The target is AcpK, a bacterial acyl carrier protein of polyketide biosynthesis.

Target sequence: MKREEILPLIHEAIVEVLPELDGHDFQETDSLDALGANSMDRAEIVMIVLEAMNLEIPLVDTFGPQNLGELARHLADKTAVAR

Starting antibody, numbered sequentially along each chain: VH: EVQLVQSGAEVKKPGESLKISCKGSGYTSKYILIGWVRQMPGKGLEWMGIIEIQDSLTRYSPSFQGQVTISADKSISTAYLQWSSLKASDTAMYYCARYEVKLAALAFWGQGTLVTVSS VL: DIVMTQSPDSLAVSLGERATINCKSSQSLKLRLNGKNRLAWYQQKPGQPPKLLIYWASTRASGVPDRFSGSGSGTDFTLTISSLQAEDVAVYYCQQGRFLPYTFGQGTKVEIK

The two are predicted to dock like this:
Amino acid sequence: MKREEILPLIHEAIVEVLPELDGHDFQETDSLDALGANSMDRAEIVMIVLEAMNLEIPLVDTFGPQNLGELARHLADKTAVAR
Amino acid sequence: EVQLVQSGAEVKKPGESLKISCKGSGYTSKYILIGWVRQMPGKGLEWMGIIEIQDSLTRYSPSFQGQVTISADKSISTAYLQWSSLKASDTAMYYCARYEVKLAALAFWGQGTLVTVSS
Amino acid sequence: DIVMTQSPDSLAVSLGERATINCKSSQSLKLRLNGKNRLAWYQQKPGQPPKLLIYWASTRASGVPDRFSGSGSGTDFTLTISSLQAEDVAVYYCQQGRFLPYTFGQGTKVEIK
């Protein structure tokens, strides 16, 4: 999957876990921490995205990205390696 | 294989402090979520809260916020449940369990710690 | 908080017969993005800690016998024991894993009739 396809999945997963952000104008530079997600919220959000991508990697392999754009890039790279 | 071993049963008086432990082994990842569950005598399961071992970030059920402290020592893979001043109503079995985000469920359970608070 | 309501509170079933436990949540447990229901079932035998039976509403945990099955979606879920065995005498709990705090149902005691 391409980064541009993954970003909307991330946005939807954020709203699934933090429904108060429904209708929020997400920026690629937003961080999950700044949006109010704690470490458990982040784990839930990322797992929902991985399931939607049908991507089977350990959750710890998703750590590192500091913002939504970096997260989308990181996950896109993981699909390219898996192919 | 994940194993959770809890500290032994406790008999306490009202007003005393207590810290019980949940030690994990068999972890292959440093991302570990441990939940605490209370079961009062003859009653059902109550979700108390959860902690991530590595960063000690916690979330409490509103019913337990301010009533207990959940903490961790990552160097020994141990989570704790703590009271500063026990009440008779704290008499219960306390379980720790590993929450698996992948399953959205408490997949591995400790053996339980019975806490009895009586005068 | 999401209220989880089980029915019945207790159930007596003859050996080899079907046991059916219902669980209802006050809000949908189905994630829109992946269609999965964040609902788990646990078995607690007398004197033992709870044991995970079912996750994602219908997926059987490792080592759980085929006679246990989970079904349902959204707000209404069912645990079915197709042919009750003596070792199935326990209290069964549902739990939602969608919204913190992850609340449990009140439990259903299953006994041999």
């Amino acid at each position: 999957m391409k980064r541009e396809e993954i970003l909307p999945l991330i946005h939807e997963a954020i709203v699934e876990v933090l429904p108060e952000l429904d209708g929020h104008d997400f920026q690629e530079t937003d961080s999950l921490d700044a949006l109010g997600a704690n470490s458990m919220d982040r784990a839930e959000i990322v797992m929902i995205v991985l399931e939607a991508m049908n991507l089977e990697i350990p959750l710890v392999d998703t750590f590192g990205p500091q913002n939504l754009g970096e997260l989308a890039r990181h996950l896109a790279d993981k699909t390219a390696v898996a192919r | 294989e994940v194993q959770l071993v809890q500290s032994g049963a406790e008999v306490k008086k009202p007003g005393e402090s207590l810290k019980i432990s949940c030690k994990g082994s068999g972890y292959t990842s440093k991302y570990i979520l441990i939940g605490w569950v209370r079961q009062m005598p003859g009653k059902g399961l109550e979700w108390m809260g959860i902690i991530e071992i590595q960063d000690s970030l916690t979330r409490y059920s509103p019913s337990f916020q301010g009533q207990v402290t959940i903490s961790a020592d990552k160097s020994i893979s141990t989570a704790y449940l703590q009271w500063s001043s026990l009440k008779a109503s704290d008499t219960a079995m306390y379980y720790c369990a590993r929450y698996e985000v992948k399953l959205a469920a408490l997949a591995f359970w400790g053996q339980g710690t019975l806490v009895t608070v009586s005068s | 908080d999401i209220v989880m309501t089980q029915s019945p509170d207790s159930l007596a079933v003859s050996l080899g017969e079907r046991a059916t436990i219902n669980c209802k949540s006050s809000q949908s447990l189905k994630l829109r993005l992946n269609g999965k229901n964040r609902l788990a079932w646990y078995q607690q035998k007398p004197g033992q800690p709870p044991k995970l039976l079912i996750y994602w509403a219908s997926t059987r945990a490792s080592g759980v016998p085929d006679r246990f099955s989970g079904s349902g979606s959204g707000t209404d879920f069912t645990l079915t024991i197709s042919s009750l065995q003596a070792e199935d005498v326990a209290v069964y709990y549902c739990q939602q894993g969608r919204f913190l705090p992850y609340t449990f149902g009140q439990g259903t005691k299953v006994e041999i009739k």

All structures and binding effects described here are computed, and none has been measured.

What happens with L to S at heavy position 33, R to Y at light 38 and Y to F at light 102? Heavy L33 and light Y102 rest on target M40, while light R38 forms a salt bridge and Y102 a hydrogen bond with target E44. Predicted binding is reduced, and no reliable pose emerges. Losing grip on both target residues may be responsible.

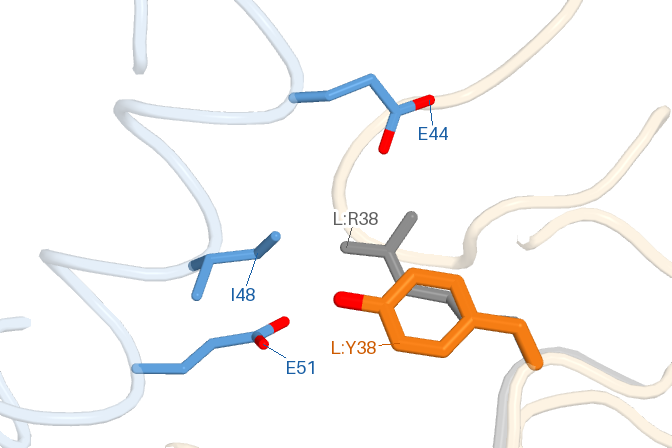
R to Y at light 38, overlaid on the earlier pose near target E44, I48 and E51, with the old side chain gray, the new orange and the target blue. Dashes in these pictures mark polar contacts in a single prediction; the text follows the consensus of the predictions, so the two can differ.

How does the starting design respond to L to K at light 31 and L to W at light 100? L31 lies against target E16 and I48; L100 only grazes target M40. The modelled interaction gets weaker and the pose is uncertain. Lysine may suit nonpolar I48 poorly, or tryptophan may be too bulky.

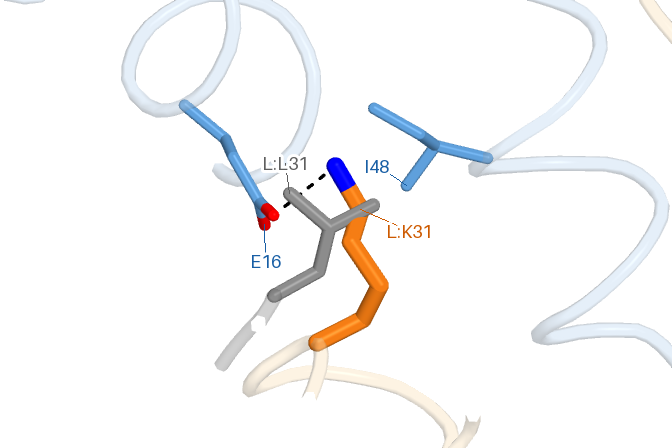
L to K at light 31, with target E16 and I48.

What about R to M at light 38 alone, replacing the salt-bridge partner of target E44? This scores below the incumbent, the best design so far, and cannot be placed reliably. Methionine is long but neutral, so the positive charge probably matters.

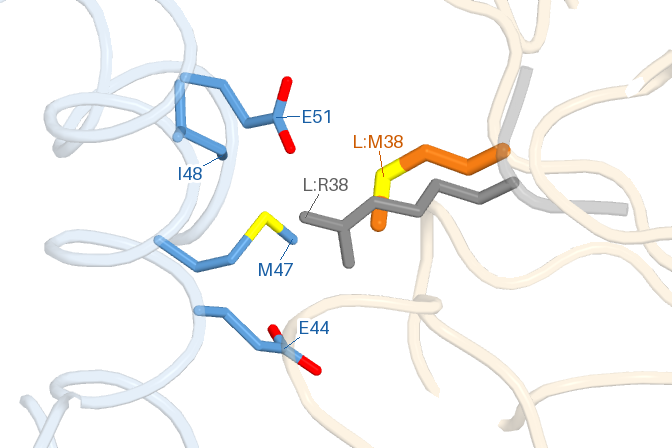
R to M at light 38, with target E44, M47, I48 and E51.

Suppose the light chain takes R to Y at 32, L to Y at 33 and R to Q at 38? R32 pairs with target E12 and hydrogen-bonds through its backbone to E16, L33 touches target E12, A13, I48 and A52, and R38 pairs with E44. The combination is predicted to impair binding, with no dependable pose. Removing positive charges opposite glutamates is a plausible cause.

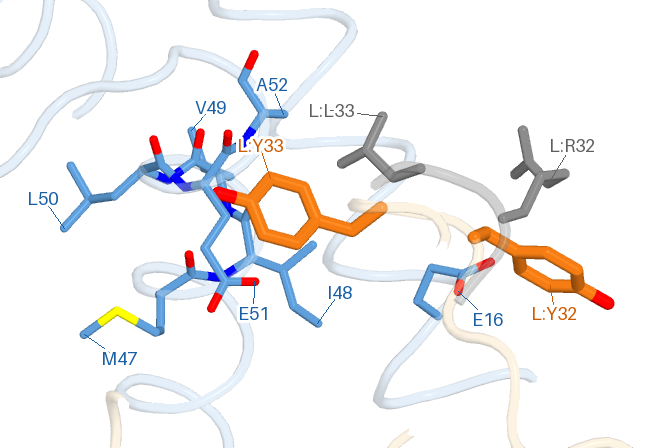
R to Y at light 32 and L to Y at light 33, overlaid on the earlier pose near target E16, I48, E51 and A52.

How does the heavy chain fare with L to Y at 33, I to F at 50, R to K at 59 and Y to D at 99? L33 and I50 contact target M40, R59 forms a salt bridge with target D41, and Y99 hydrogen-bonds to target E44. Predicted binding is reduced and the placement is unclear. The rings might crowd M40, or aspartate might repel E44.

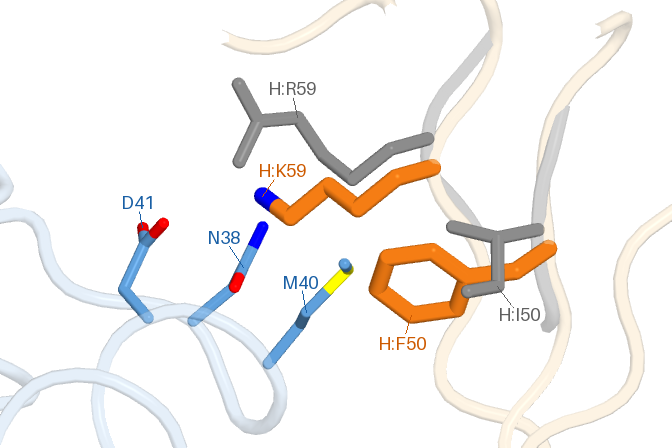
R to K at heavy 59 and I to F at heavy 50, overlaid on the earlier pose near target N38, M40 and D41.

What follows from L to G at light 31, R to S at light 38 and F to L at light 99? L31 meets target E16 and I48, R38 pairs with target E44, and F99 brushes E16. The variant scores below the incumbent, without a trustworthy pose. Losing R38 could suffice, as it did alone.

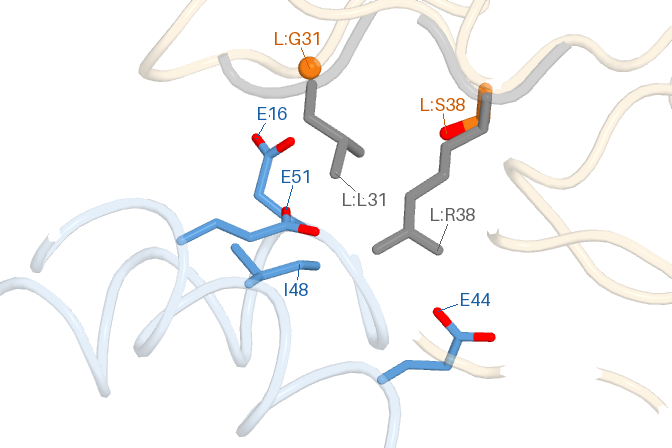
L to G at light 31 and R to S at light 38, overlaid on the earlier pose near target E16, E44, I48 and E51.

What does K to R at light 36 do, where lysine forms a salt bridge with target E51? Predicted binding is improved, and this becomes the incumbent. Arginine keeps the charge but only skims E51, so the contacts do not explain the gain.

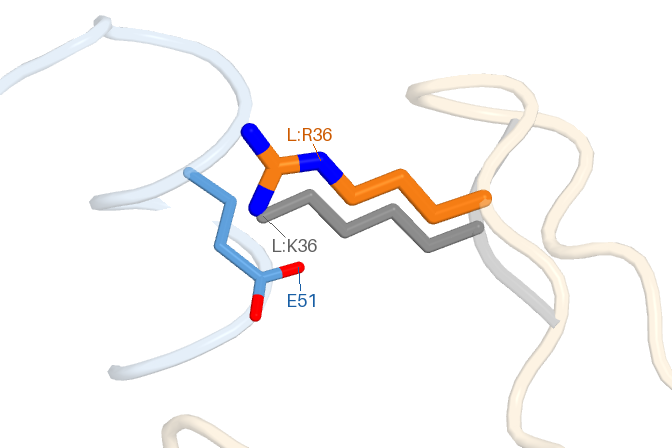
K to R at light 36, with target E51.

And V to F at heavy 101, where valine sits against target A43, E44 and M47? The modelled interaction gets weaker, and no convincing pose is found. The larger ring may not be accommodated in this version of the antibody.

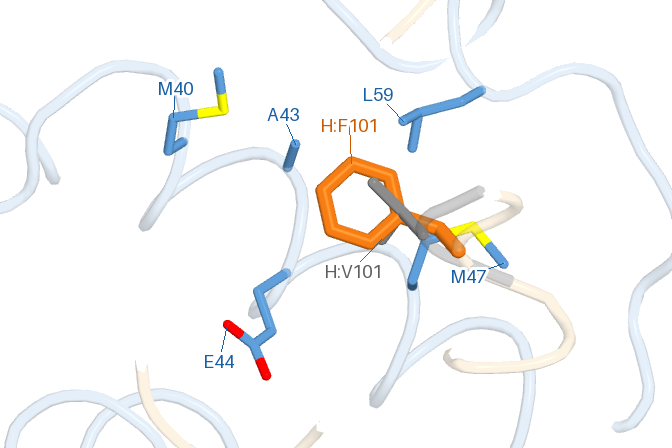
V to F at heavy 101, with target M40, A43, E44, M47 and L59.

How about L to V at heavy 57, whose leucine touches target N38 and S39? The substitution is predicted to improve binding and is kept. Valine contacts N38 and M40, so the shorter side chain perhaps fits this corner more closely.

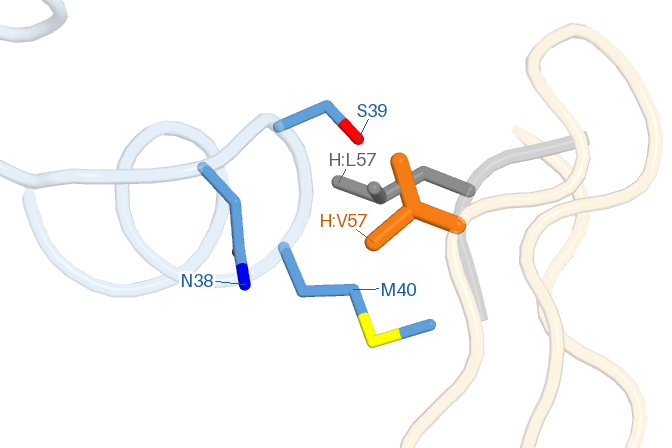
L to V at heavy 57, with target N38, S39 and M40.

What comes of Y to W at heavy 31, Y to F at heavy 99 and L to A at light 31? Heavy Y31 hydrogen-bonds to the backbone of target S39 and contacts target A43 and L59. Heavy Y99 bonds to target E44, and light L31 touches target E16 and I48. Predicted binding is greatly reduced, leaving the pose unresolved. Lost hydroxyls, added bulk and lost packing could each contribute.

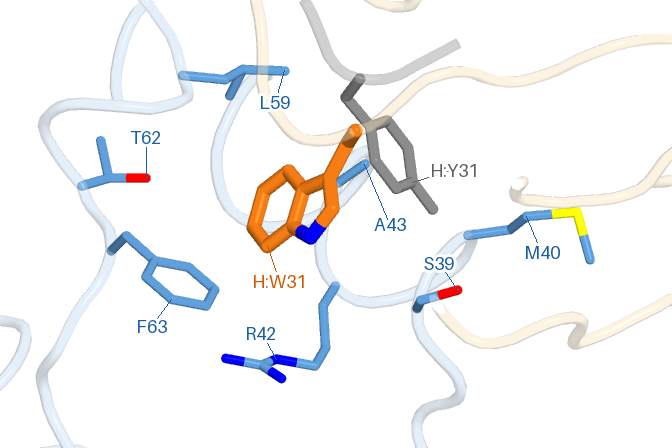
Y to W at heavy 31, with target S39, A43, L59 and F63.

What if Y to V at heavy 31 accompanies F to R at light 99? The tyrosine has those same contacts with target S39, A43 and L59, while F99 makes no consistent contact. The pair scores above the incumbent and replaces it. Heavy V31 retains L59, and light R99 hydrogen-bonds to the backbone of target E16 and lies against target P19. That new attachment may offset the tyrosine's lost contacts and the disappearance of the salt bridge between heavy R59 and target D41.

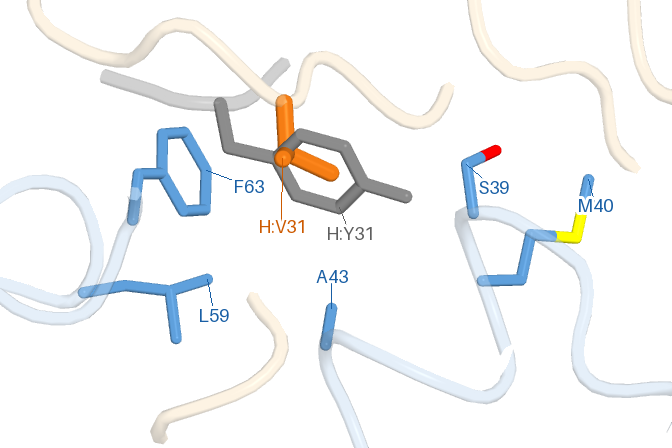
Y to V at heavy 31, with target S39, A43, L59 and F63.

Where does a step combining K to G at heavy 30, E to H at heavy 52, V to F at heavy 101 and N to L at light 34 lead? On the target, K30 touches V60 and F63, E52 grazes S39 and M40, V101 meets A43, E44 and M47, and N34 hydrogen-bonds to E51.

The modelled interaction gets stronger, and all four are carried forward. Heavy G30 makes little contact, H52 bonds to S39 and touches M40, and F101 keeps valine's partners. Light L34 lies across I48, E51 and A52, while heavy Y99 loses its bond to E44. Shedding a negative charge near an acidic target and adding nonpolar packing may both help. F101 scored below the incumbent when tried alone, so its effect either depends on context or is outweighed here.

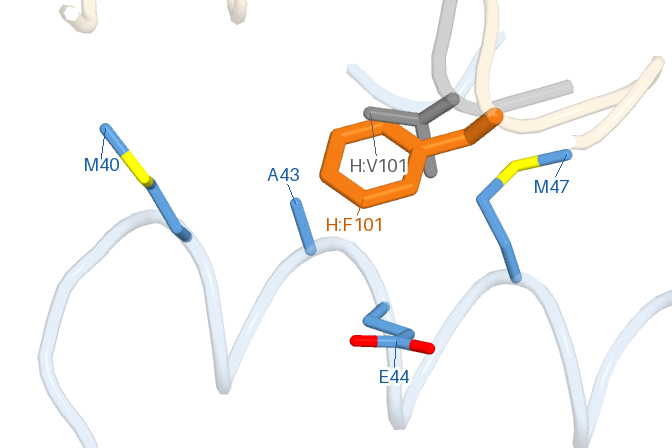
V to F at heavy 101, with target M40, A43, E44 and M47.

What results from S to D at heavy 29, G to N at heavy 30, R to Y at light 32 and L to R at light 33? The heavy pair lightly touch target V60, with G30 also near F63. Both light residues bond through their backbones to target E16, and L33 contacts target E12, A13, I48 and A52.

This scores far below the incumbent. Light Y32 shifts to target E51 and A52, R33 finds no stable partner, and L34 loses its packing. New salt bridges form elsewhere but apparently cannot compensate for the dislodged light loop.

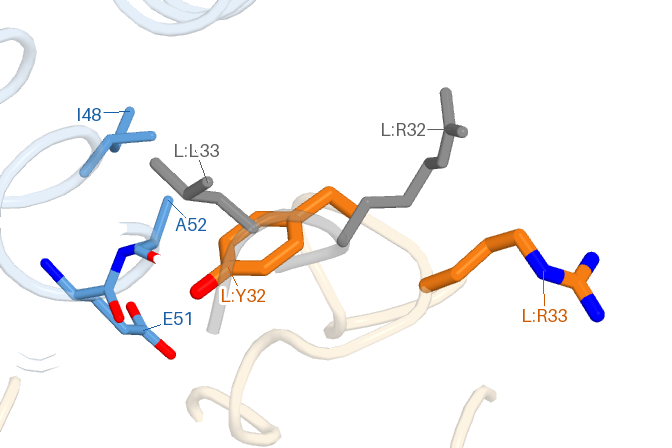
R to Y at light 32 and L to R at light 33 near target I48, E51 and A52, with the earlier antibody overlaid on the new pose.

What is the effect of D to T at heavy 55, which hydrogen-bonds to target S39? It is predicted to impair binding severely. Threonine keeps the bond and adds packing against S39, so the contacts leave this loss unexplained.

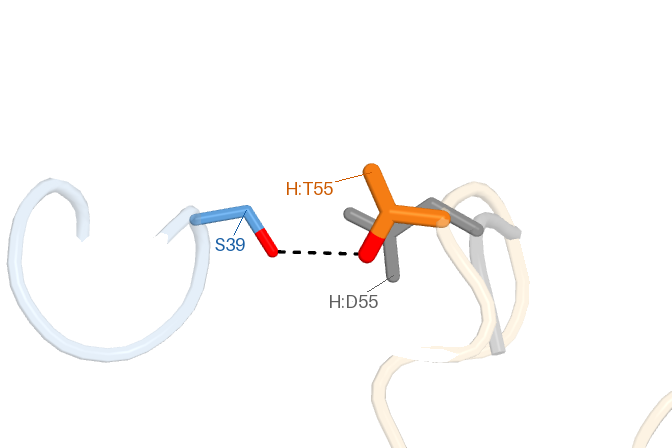
D to T at heavy 55, with target S39.

How do R to K at 32, L to Y at 100 and Y to W at 102 affect the light chain? R32 bonds through its backbone to target E16, L100 has no regular contact, and Y102 now only brushes target E44. Predicted binding is improved, giving a new incumbent. K32 preserves the backbone bond, Y100 grazes target M40, and W102 has no lasting contact. Heavy Y99 regains its bond to E44 while heavy H52 loses its bond to target S39, so the benefit may be indirect.

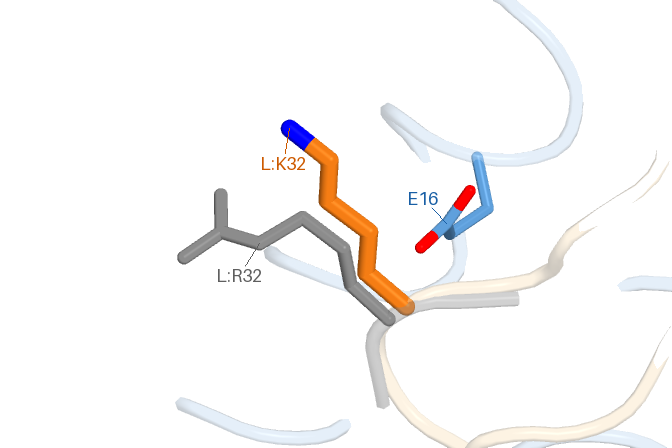
R to K at light 32, with target E16.

What about I to V at heavy 51 with Y to N at heavy 99? I51 skims target M40, and Y99 hydrogen-bonds to target E44. The modelled interaction gets weaker. V51 remains peripheral, N99 loses contact, and light R38 stops packing against E44. Asparagine may be too short to reach that glutamate.

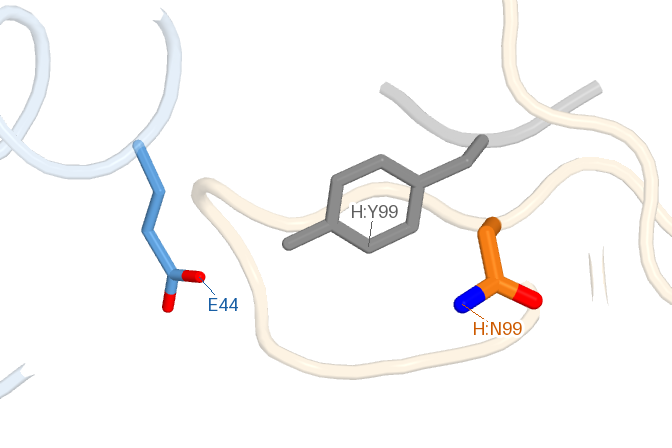
Y to N at heavy 99, with target E44.

The best design overall is the incumbent that gained light K32, Y100 and W102. It also carries heavy G30, V31, H52, V57 and F101 and light L34, R36 and R99. Its predicted binding is greatly improved over the start, and its interface is modelled with confidence.

Final sequences: VH: EVQLVQSGAEVKKPGESLKISCKGSGYTSGVILIGWVRQMPGKGLEWMGIIHIQDSVTRYSPSFQGQVTISADKSISTAYLQWSSLKASDTAMYYCARYEFKLAALAFWGQGTLVTVSS VL: DIVMTQSPDSLAVSLGERATINCKSSQSLKLKLLGRNRLAWYQQKPGQPPKLLIYWASTRASGVPDRFSGSGSGTDFTLTISSLQAEDVAVYYCQQGRRYPWTFGQGTKVEIK

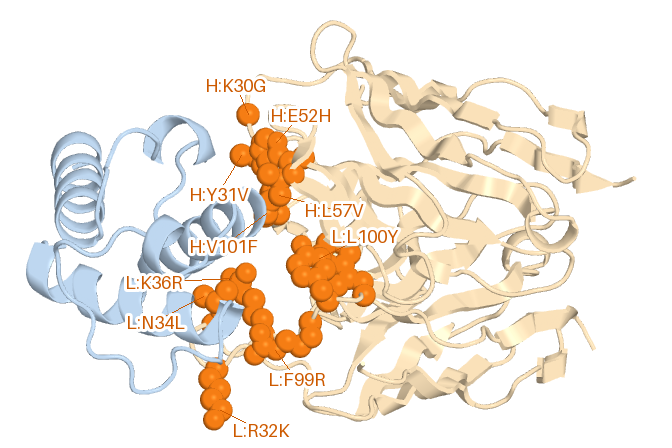
The final complex, with the target pale blue, the antibody pale orange and side chains that differ from the start as orange spheres.

The predictions favor positive charges facing this target's acidic residues: light R38 at E44, light R36 at E51, light R98 at E16 and heavy R59 at D41. Of these, only the need for charge at light 38 is tested in isolation. Light R99 adds a hydrogen bond to the target's E16 backbone, and heavy Y99 supplies one to E44. Heavy 55 favors aspartate over threonine at target S39.

Nonpolar side chains carry much of the remainder. Light L31, L33 and L34 cover target I48 and its surroundings, heavy L33 and I50 join H52 on target M40, and compact heavy V57 meets target N38. Heavy V31 lies on target L59 and F63, and heavy F101 on A43 and M47, though that ring is favored only alongside other substitutions.

The predictions argue against neutralizing light 38 or putting threonine at heavy 55. More tentatively, since these changes come in groups, they discourage replacing light L31, light L33 or heavy Y99, or crowding target M40 with aromatic rings at heavy 33 and 50.